# Reading an antibody interface with a SnoaL-like protein

The target is a bacterial SnoaL-like domain-containing protein. The site covers its N-terminus, the adjoining helix and nearby loops, and the binder is an antibody Fv.

Target sequence: MSIAAELLQLHLRWLVDDNRQWQELIADDIVWDLPYAPSLGHPLRLEGREAVLGHVAWFIGAVKDFRFFDAVVTATADPHHAVARVRAEGLIPSTGRTYRQEYVVFLTARDGHISHLREYFDPVQAALALDAPIAGVPSRSIG

Starting design: VH: QITLKESGPTLVKPTQTLTLTCTFSGFSRSKGVPFDSWIRQPPGKALEWLALISATDNKYNNPSLKSRLTVTKDTSKNQVVLTMTNMDPVDTATYYCARFYIADEREYWGQGTLVTVSS VL: DIQMTQSPSSLSTSVGDRVTITCRASQGVLDEVAWYQQKPGKAPKLLIYEASKLQSGVASRFSGSGSGTDFTFTISSLQPEDVATYFCQQTYSDHFTFGQGTKLEIK

The predicted pose of the binder on its target:
């Protein structure tokens, strides 16, 4: 039985829609890696509960009506590791644009809690929705 | 503390369908989410795991019993229900329900109910 | 199914003796093995999980070790209240399996 796959399903279900319950899933020393976030000028690594909660709080404030859909959660041979591919959609109030994304999320579980998340997203989709520059690429306003 | 209690018929005829209900009572502050299992034990024999229903409503059935098993959950009644079709005298056993909380690593068992299958 | 072969099937020994029970999985199960104690007429009680982790409230004379396919359960100094049947269980696969049990008695 994969504990990590169960936690990953709950992560997708509760991250935005029941954030109080989601907060009970994470370890105090959680690490959340976002390898493509530096393209948006954001940190690659969030360390600890405070940094992770701040990131999620920012995201919840930045994106309205955010939802995950078409999730495929795959268990690995290690019950403490799982991976998901999931689509997402929401509205960015600051730009009036729709944010559309497909994520790949790796989860590591320890002692019944999420100890590590590694999340891959397309930074171009995020930049277009947020009207934000991409690091190292000349930017233009998009109306 | 939570308490688990199995309820249902204690005598079943061959070919009939068995329905057992596990009722949870009491109060538990737990960090994890519960996983609920059914286990049986024929008299004087080994424990046999039957089925599990996860907190995400994923169901894991003993493959040797295939489609004979159905596990459902009614959160509003604090109940988990096992249905087992086409009962046979070899299915005579004590049936237990159990709940496991991931974060607490804590496991709770009912007292068990003996189900006898005979003509 | 992953078969759990438990040995011995029964054991009779003296108070204060060291007791060793083994369990072999038909394939690798990492450390996903639990050990249970069952007294007559009672539900099983979890003693050890993840091969070697002691459940809360369980006496320190109980221990477990092993990984992969070979697992050992030990009572360091047998007490009269330890008379019971002991079971191993693998929790690695999507359908758990128990060993056949070891009945422990005192001479």
């Amino acid at each position: 039985m994969s504990i990590a796959a169960e936690l990953l399903q709950l992560h997708l279900r509760w991250l935005v829609d029941d954030n109080r319950q989601w907060q009970e899933l994470i370890a105090d020393d959680i690490v959340w890696d976002l390898p493509y976030a530096p393209s948006l000028g954001h940190p690659l690594r969030l360390e600890g509960r405070e940094a992770v909660l701040g990131h999620v709080a920012w995201f919840i404030g930045a994106v309205k009506d955010f939802r995950f859909f078409d999730a495929v959660v795959t268990a690995t041979a290690d019950p403490h590791h799982a991976v998901a591919r999931v689509r997402a959609e929401g509205l960015i109030p600051s730009t009036g644009r729709t944010y559309r994304q497909e994520y790949v999320v790796f989860l590591t579980a320890r002692d019944g809690h999420i100890s590590h998340l590694r999340e891959y997203f397309d930074p171009v989709q995020a930049a277009l929705a947020l009207d934000a520059p991409i690091a190292g690429v000349p930017s233009r306003s998009i109306g | 503390q939570i308490t688990l209690k199995e309820s249902g018929p204690t005598l079943v005829k061959p070919t009939q369908t068995l329905t057992l209900t596990c009722t949870f009572s009491g109060f538990s502050r737990s960090k994890g989410v519960p996983f609920d299992s059914w286990i049986r034990q024929p008299p004087g024999k080994a424990l046999e795991w039957l089925a599990l229903i996860s907190a995400t409503d994923n169901k894991y059935n003993n493959p040797s019993l295939k489609s004979r098993l159905t596990v459902t959950k009614d959160t509003s009644k604090n109940q988990v229900v096992l249905t087992m079709t086409n009962m046979d005298p070899v299915d005579t056993a004590t049936y237990y329900c159990a709940r496991f909380y991931i974060a607490d690593e804590r496991e709770y068992w009912g007292q068990g109910t003996l189900v006898t299958v005979s003509s | 199914d992953i078969q759990m072969t438990q040995s011995p099937s029964s054991l009779s020994t003296s108070v204060g003796d060291r007791v060793t029970i083994t369990c072999r999985a038909s394939q690798g199960v990492l450390d996903e093995v639990a050990w249970y104690q069952q007294k007559p007429g009672k539900a099983p009680k979890l003693l050890i999980y993840e091969a070697s982790k002691l459940q809360s409230g369980v006496a320190s004379r109980f221990s477990g070790s092993g990984s992969g396919t070979d697992f050992t359960f030990t009572i360091s100094s047998l007490q009269p209240e330890d008379v019971a049947t002991y079971f191993c269980q693998q929790t690695y696969s999507d359908h758990f399996t128990f060993g056949q049990g070891t009945k422990l008695e005192i001479k």

All structures and outcomes here are model predictions, untested by experiment. Numbering is sequential along each chain. Antibody residues are marked heavy or light, and all others belong to the target.

## Trial 1: heavy G32N

Does heavy G32N improve, impair or maintain predicted binding? It likely improves it. Glycine at this CDR-H1 position has no stable target contact, while asparagine just grazes target E24. Heavy E105 also comes to rest against target D111. These small changes explain little, though replacing glycine may steady the loop. The substitution is kept.

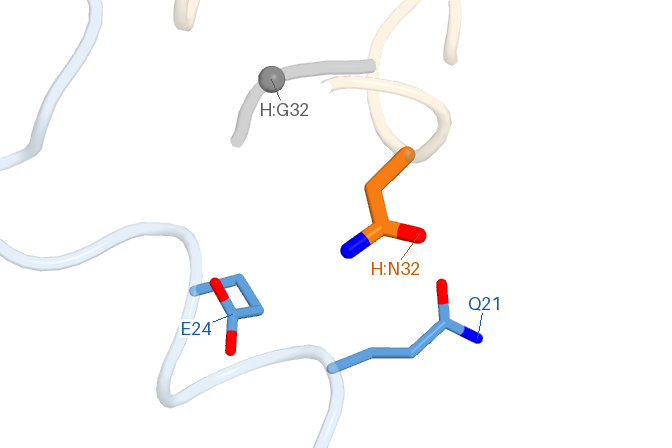
Heavy G32N near target Q21 and E24, with the old binder overlaid on the new pose, the old residue gray, the new orange and the target blue. These views use one predicted model apiece and draw its polar contacts as dashes; the discussion ignores those that don't recur across predictions.

## Trial 2: heavy F35K

Where does heavy F35K land relative to the running best? Far below it, by prediction. This CDR-H1 phenylalanine lies against target M1, I3 and E6. The lysine variant cannot be placed reliably, so its contacts are unknown, but a charge probably suits this largely nonpolar patch poorly.

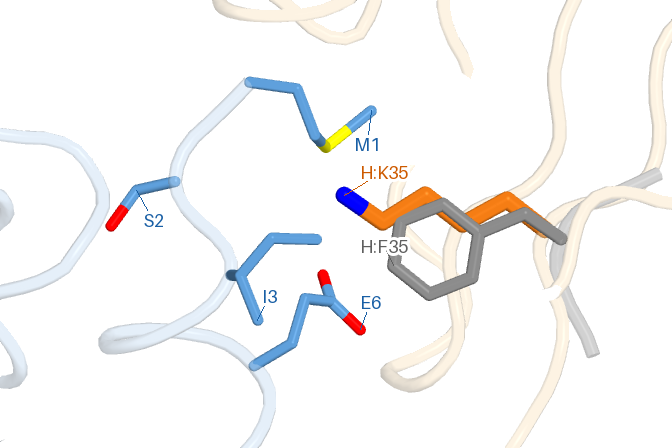
Heavy F35K overlaid on the earlier pose, beside target M1, S2, I3 and E6.

## Trial 3: heavy F35L

How does heavy F35L look for binding? Poor: predicted binding deteriorates sharply, and the model finds no dependable pose. Leucine is hydrophobic but smaller than the ring that spans target M1, I3 and E6, a loss of coverage that this design may be unable to absorb.

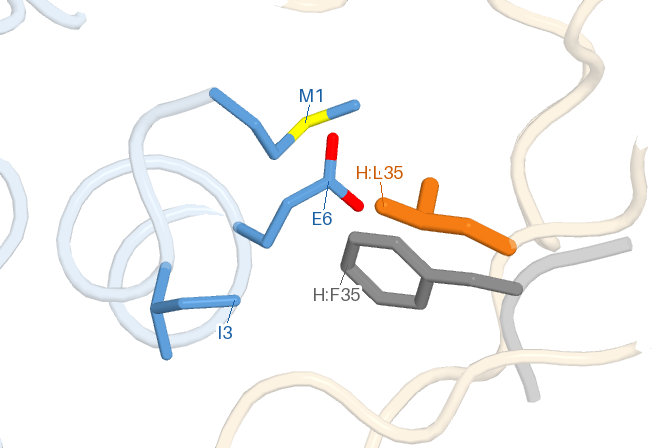
Heavy F35L overlaid on the earlier pose, beside target M1, I3 and E6.

## Trial 4: heavy F35R

Would you expect heavy F35R to improve, impair or maintain binding? It is predicted to impair it severely. The pose is again uncertain. Like lysine, arginine presumably brings an unwelcome charge to where the ring meets target M1 and I3. The running best is unchanged.

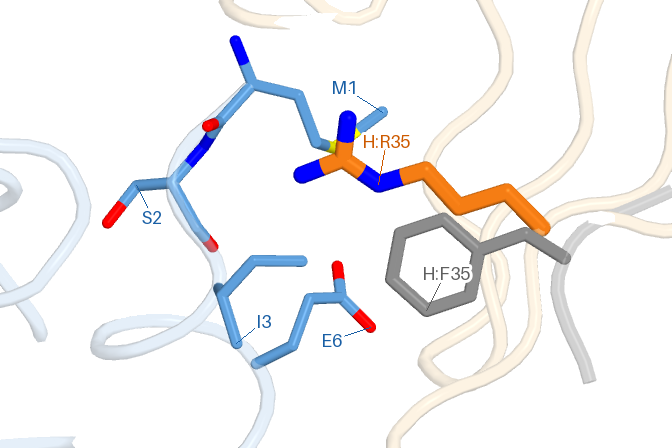
Heavy F35R overlaid on the earlier pose, beside target M1, S2, I3 and E6.

## Trial 5: heavy A103L

Where does heavy A103L rank against the running best? Far above it in the model. Alanine in CDR-H3 reaches only target H113, whereas leucine also rests against E24 and L25. The larger nonpolar side chain probably fills unused space, outweighing the contact lost between light L30 and target P79. It is carried forward.

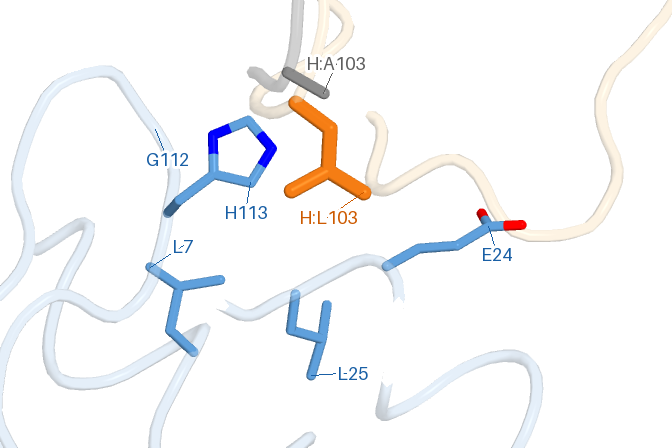
Heavy A103L among target L7, E24, L25, G112 and H113.

## Trial 6: heavy K31S and heavy E105K

How do heavy K31S and heavy E105K look together? Poor, with a large fall in predicted binding. In CDR-H1, lysine's contact with target Q21 gives way to serine's faint touch on E24. In CDR-H3, the new lysine still meets target D111 and removes a pairing of like charges, which sounds helpful. However, heavy I102 loses target G112, even as light L30 regains P79. Neither substitution can be blamed alone, and both are dropped.

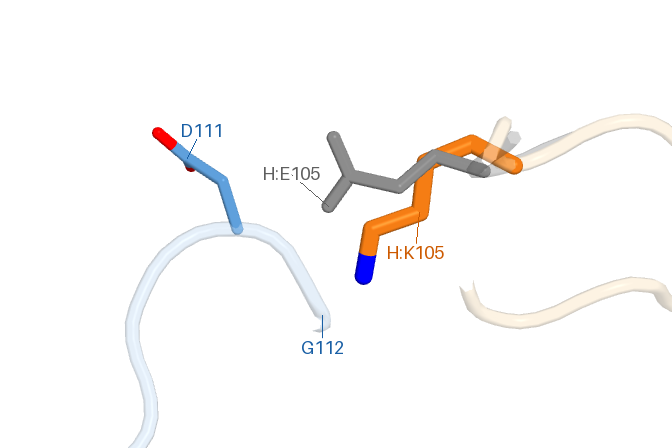
Heavy E105K beside target D111 and G112.

## Trial 7: heavy F35L and light D31K

Does pairing heavy F35L with light D31K improve, impair or maintain predicted binding? It likely improves it, and both are kept. Leucine retains target M1 but gives up I3 and E6, while light position 31 in CDR-L1 has no lasting contact before or after. The contacts do not explain the gain. Since heavy F35L fares badly in trial 3, context evidently matters: heavy L103, light K31 or both may compensate.

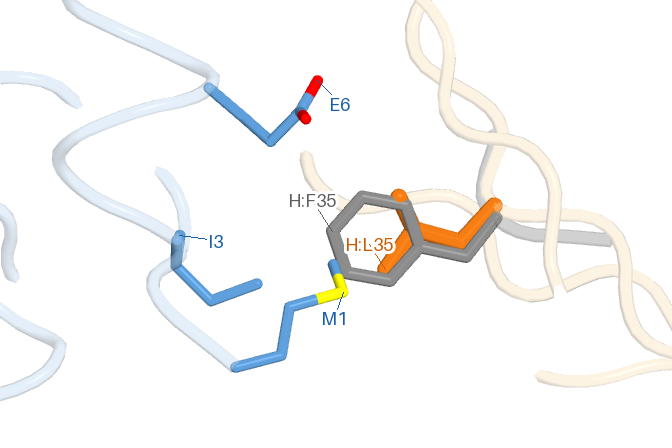
Heavy F35L beside target M1, I3 and E6.

## Trial 8: light E50H and light K53R

Where does the variant with light E50H and light K53R land? Below the running best, by prediction. In CDR-L2, histidine leans on and hydrogen-bonds to target H80, which glutamate only brushes, and arginine preserves lysine's salt bridge to target D111. Light E32 gains a hydrogen bond to target H80 too. These added contacts leave the decline unexplained, and the pair is set aside.

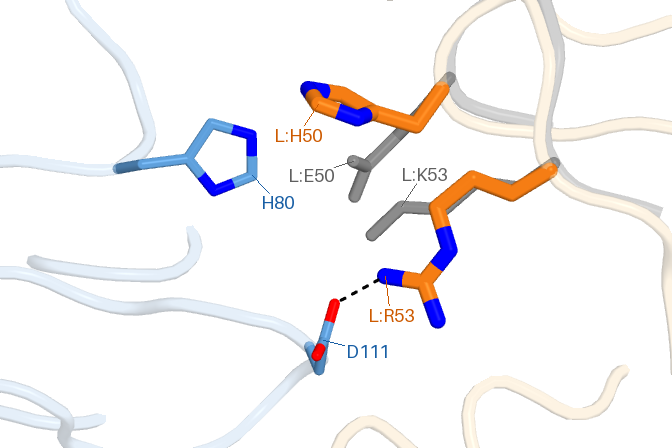
Light E50H and light K53R with target H80 and D111.

## Trial 9: heavy L103P

How does heavy L103P look for binding? Poor: computed binding drops steeply. Proline touches target G112 and H113 but loses leucine's reach to E24 and L25, and it may also bend CDR-H3. Elsewhere, heavy L35 gains target E6, heavy E105 hydrogen-bonds to the G112 backbone, and heavy L52 loses M1. Leucine stays.

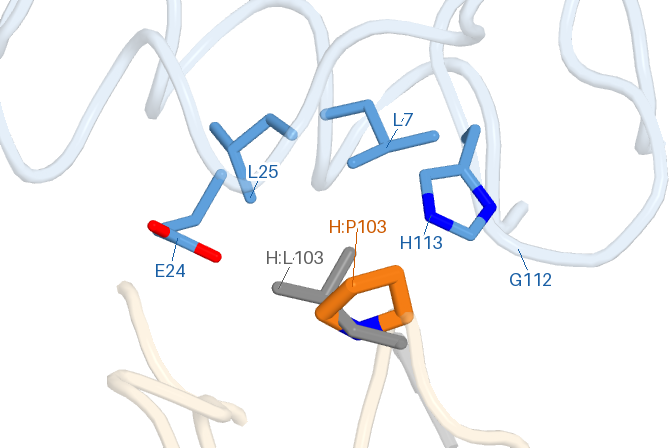
Heavy L103P among target L7, E24, L25, G112 and H113.

## Trial 10: heavy L35P

Is heavy L35P likely to improve, impair or maintain binding? It is expected to impair it greatly. Leucine sits against target M1, while the proline variant has no trustworthy pose. Proline may distort the backbone at the base of CDR-H1, and it is not kept.

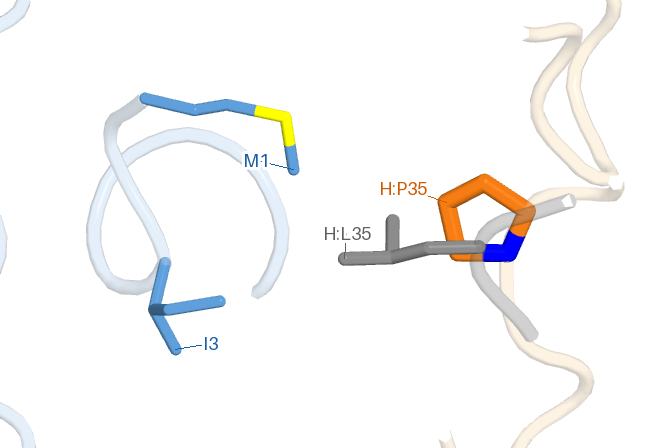
Heavy L35P overlaid on the earlier pose, beside target M1 and I3.

## Trial 11: heavy V33I

Where does heavy V33I stand relative to the running best? On par in the model. Valine in CDR-H1 already nestles against target L10 and W14, and isoleucine adds L25. The smaller side chain seems sufficient for this hydrophobic patch, and it remains.

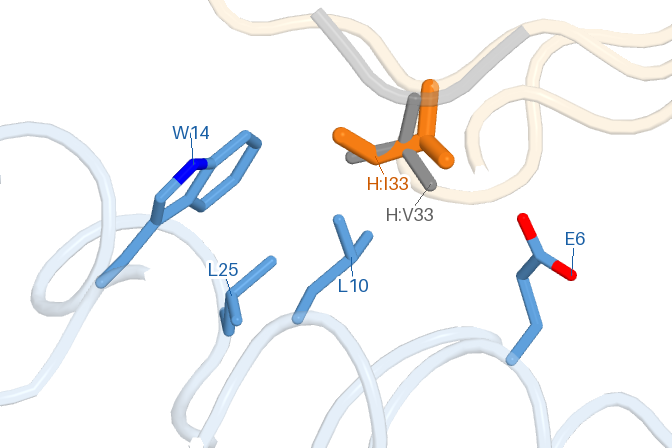
Heavy V33I among target E6, L10, W14 and L25.

## Trial 12: heavy K31R

How does heavy K31R look for binding? Unremarkable, with predicted binding about the same. Arginine keeps the positive charge but loses lysine's contact with target E24, suggesting that this contact contributes little. Lysine is retained.

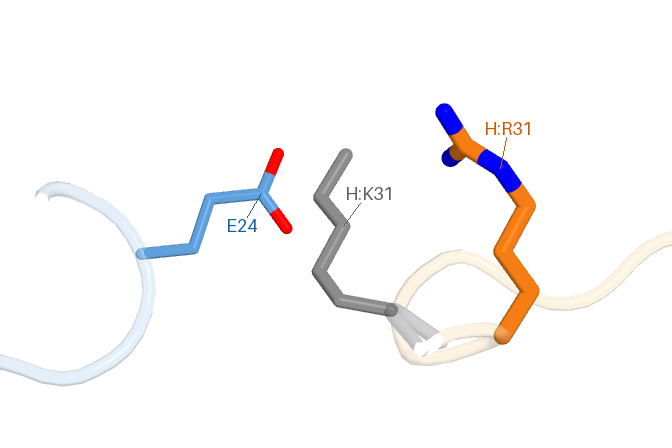
Heavy K31R near target E24.

## Trial 13: heavy S54N and heavy E105V

Do heavy S54N and heavy E105V together improve, impair or maintain predicted binding? They likely impair it badly. Asparagine in CDR-H2 keeps serine's hydrogen bond to target E6 but also presses against that residue, possibly crowding it. Valine only skims target D111, which glutamate rests against. Hydrogen bonds appear from heavy N58 to target Q9 and from light E32 to target H80, while light E50 nears the like-charged D111. The pair alone does not reveal the cause, and neither is kept.

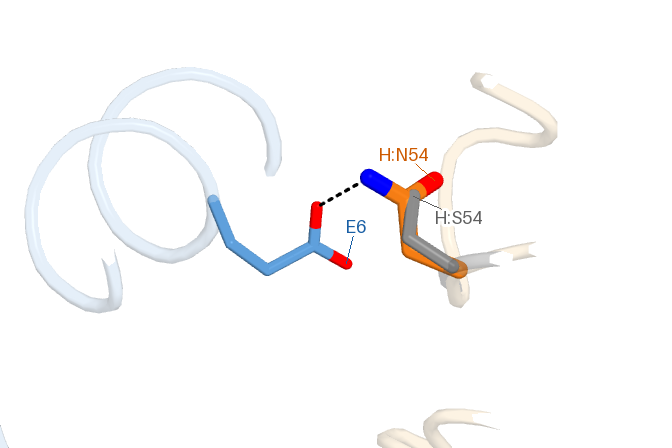
Heavy S54N beside target E6.

## Trial 14: heavy L35G

Where does heavy L35G land against the running best? Far below it, by prediction. Glycine loses the contact with target M1 and makes no other, probably leaving a cavity and a looser backbone. Leucine remains in place.

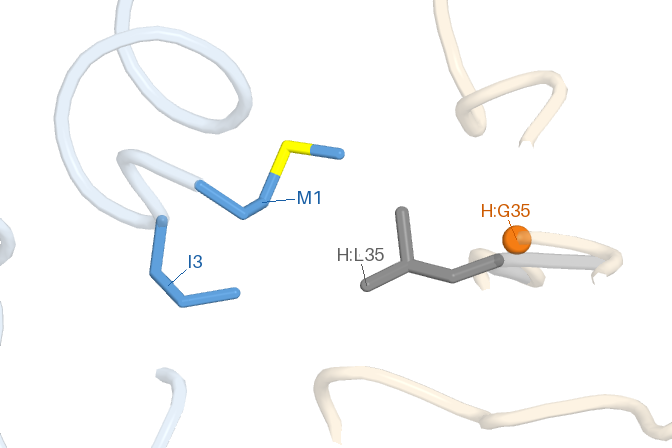
Heavy L35G beside target M1 and I3.

## Trial 15: heavy E105A

How does heavy E105A look for binding? Unremarkable: modelled binding holds about level, and glutamate stays. Alanine removes both the contact with target D111 and the nearby like charge, effects that may cancel. This tolerance hints that the partner substitutions matter in trials 6 and 13, although lysine and valine could carry costs of their own.

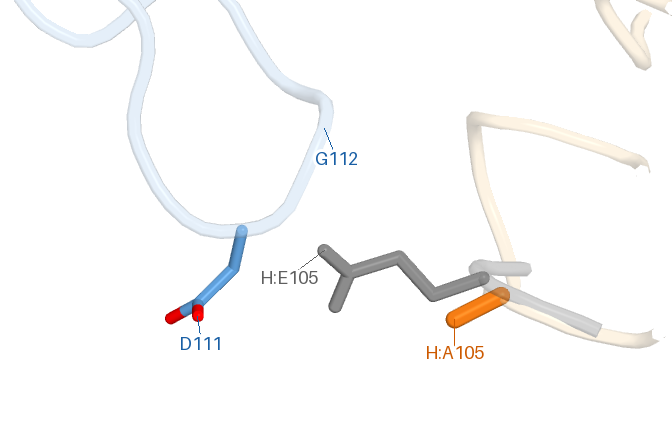
Heavy E105A beside target D111 and G112.

## Trial 16: heavy N32Q and light E32M

Would heavy N32Q with light E32M improve, impair or maintain binding? The pair is predicted to impair it severely and is dropped. Beforehand, heavy N32 has no stable target contact, and light E32 in CDR-L1 lies against target P79. Without a reliable pose for the variant, the cause remains open.

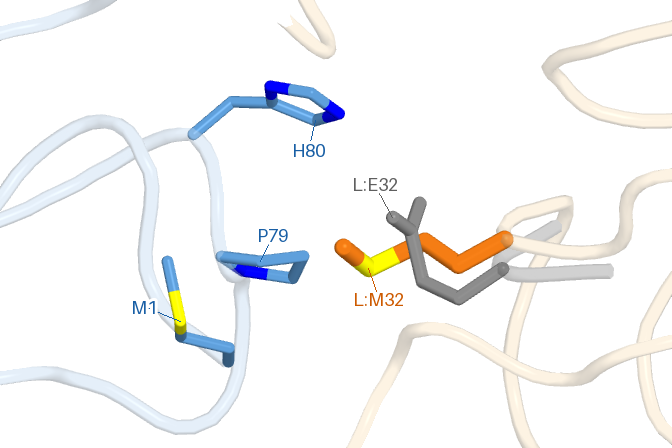
Light E32M overlaid on the earlier pose, near target M1, P79 and H80.

## What this target wants from a binder

The best design overall comes from trial 7. It carries heavy G32N, heavy F35L, heavy A103L and light D31K, has a confidently modelled interface, and is predicted to bind far better than the start.

Final design: VH: QITLKESGPTLVKPTQTLTLTCTFSGFSRSKNVPLDSWIRQPPGKALEWLALISATDNKYNNPSLKSRLTVTKDTSKNQVVLTMTNMDPVDTATYYCARFYILDEREYWGQGTLVTVSS VL: DIQMTQSPSSLSTSVGDRVTITCRASQGVLKEVAWYQQKPGKAPKLLIYEASKLQSGVASRFSGSGSGTDFTFTISSLQPEDVATYFCQQTYSDHFTFGQGTKLEIK

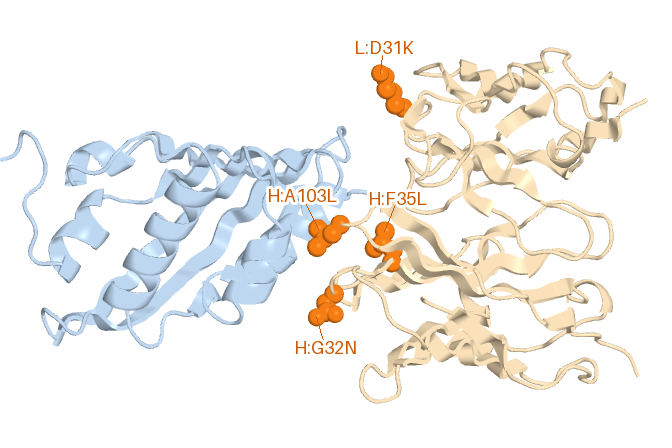
The final complex, with the target pale blue, the binder pale orange and side chains that differ from the start as orange spheres.

The predictions favor nonpolar side chains at three heavy positions. Leucine at heavy 103 reaches target E24, L25 and H113 and far outperforms alanine or proline. Valine or isoleucine at heavy 33 covers target L10 and W14. Heavy 35 needs hydrophobic bulk against target M1, from phenylalanine or, in the final design's context, leucine. Nearby, asparagine is preferred to glycine at heavy 32, despite making little contact.

The best model also holds target M1 with heavy L52, heavy Y60, light F96 and backbone hydrogen bonds from light 91 to 93, while heavy I102 covers target I3 and G112. The small polar side chains of heavy S54, T56 and N58 hydrogen-bond to target E6, and light K53 pairs with target D111, though no trial isolates these contributions.

The predictions argue against lysine, arginine, proline or glycine at heavy 35, and against proline at heavy 103. They also caution that extra contacts need not help, and that a substitution's outcome can depend on the rest of the design.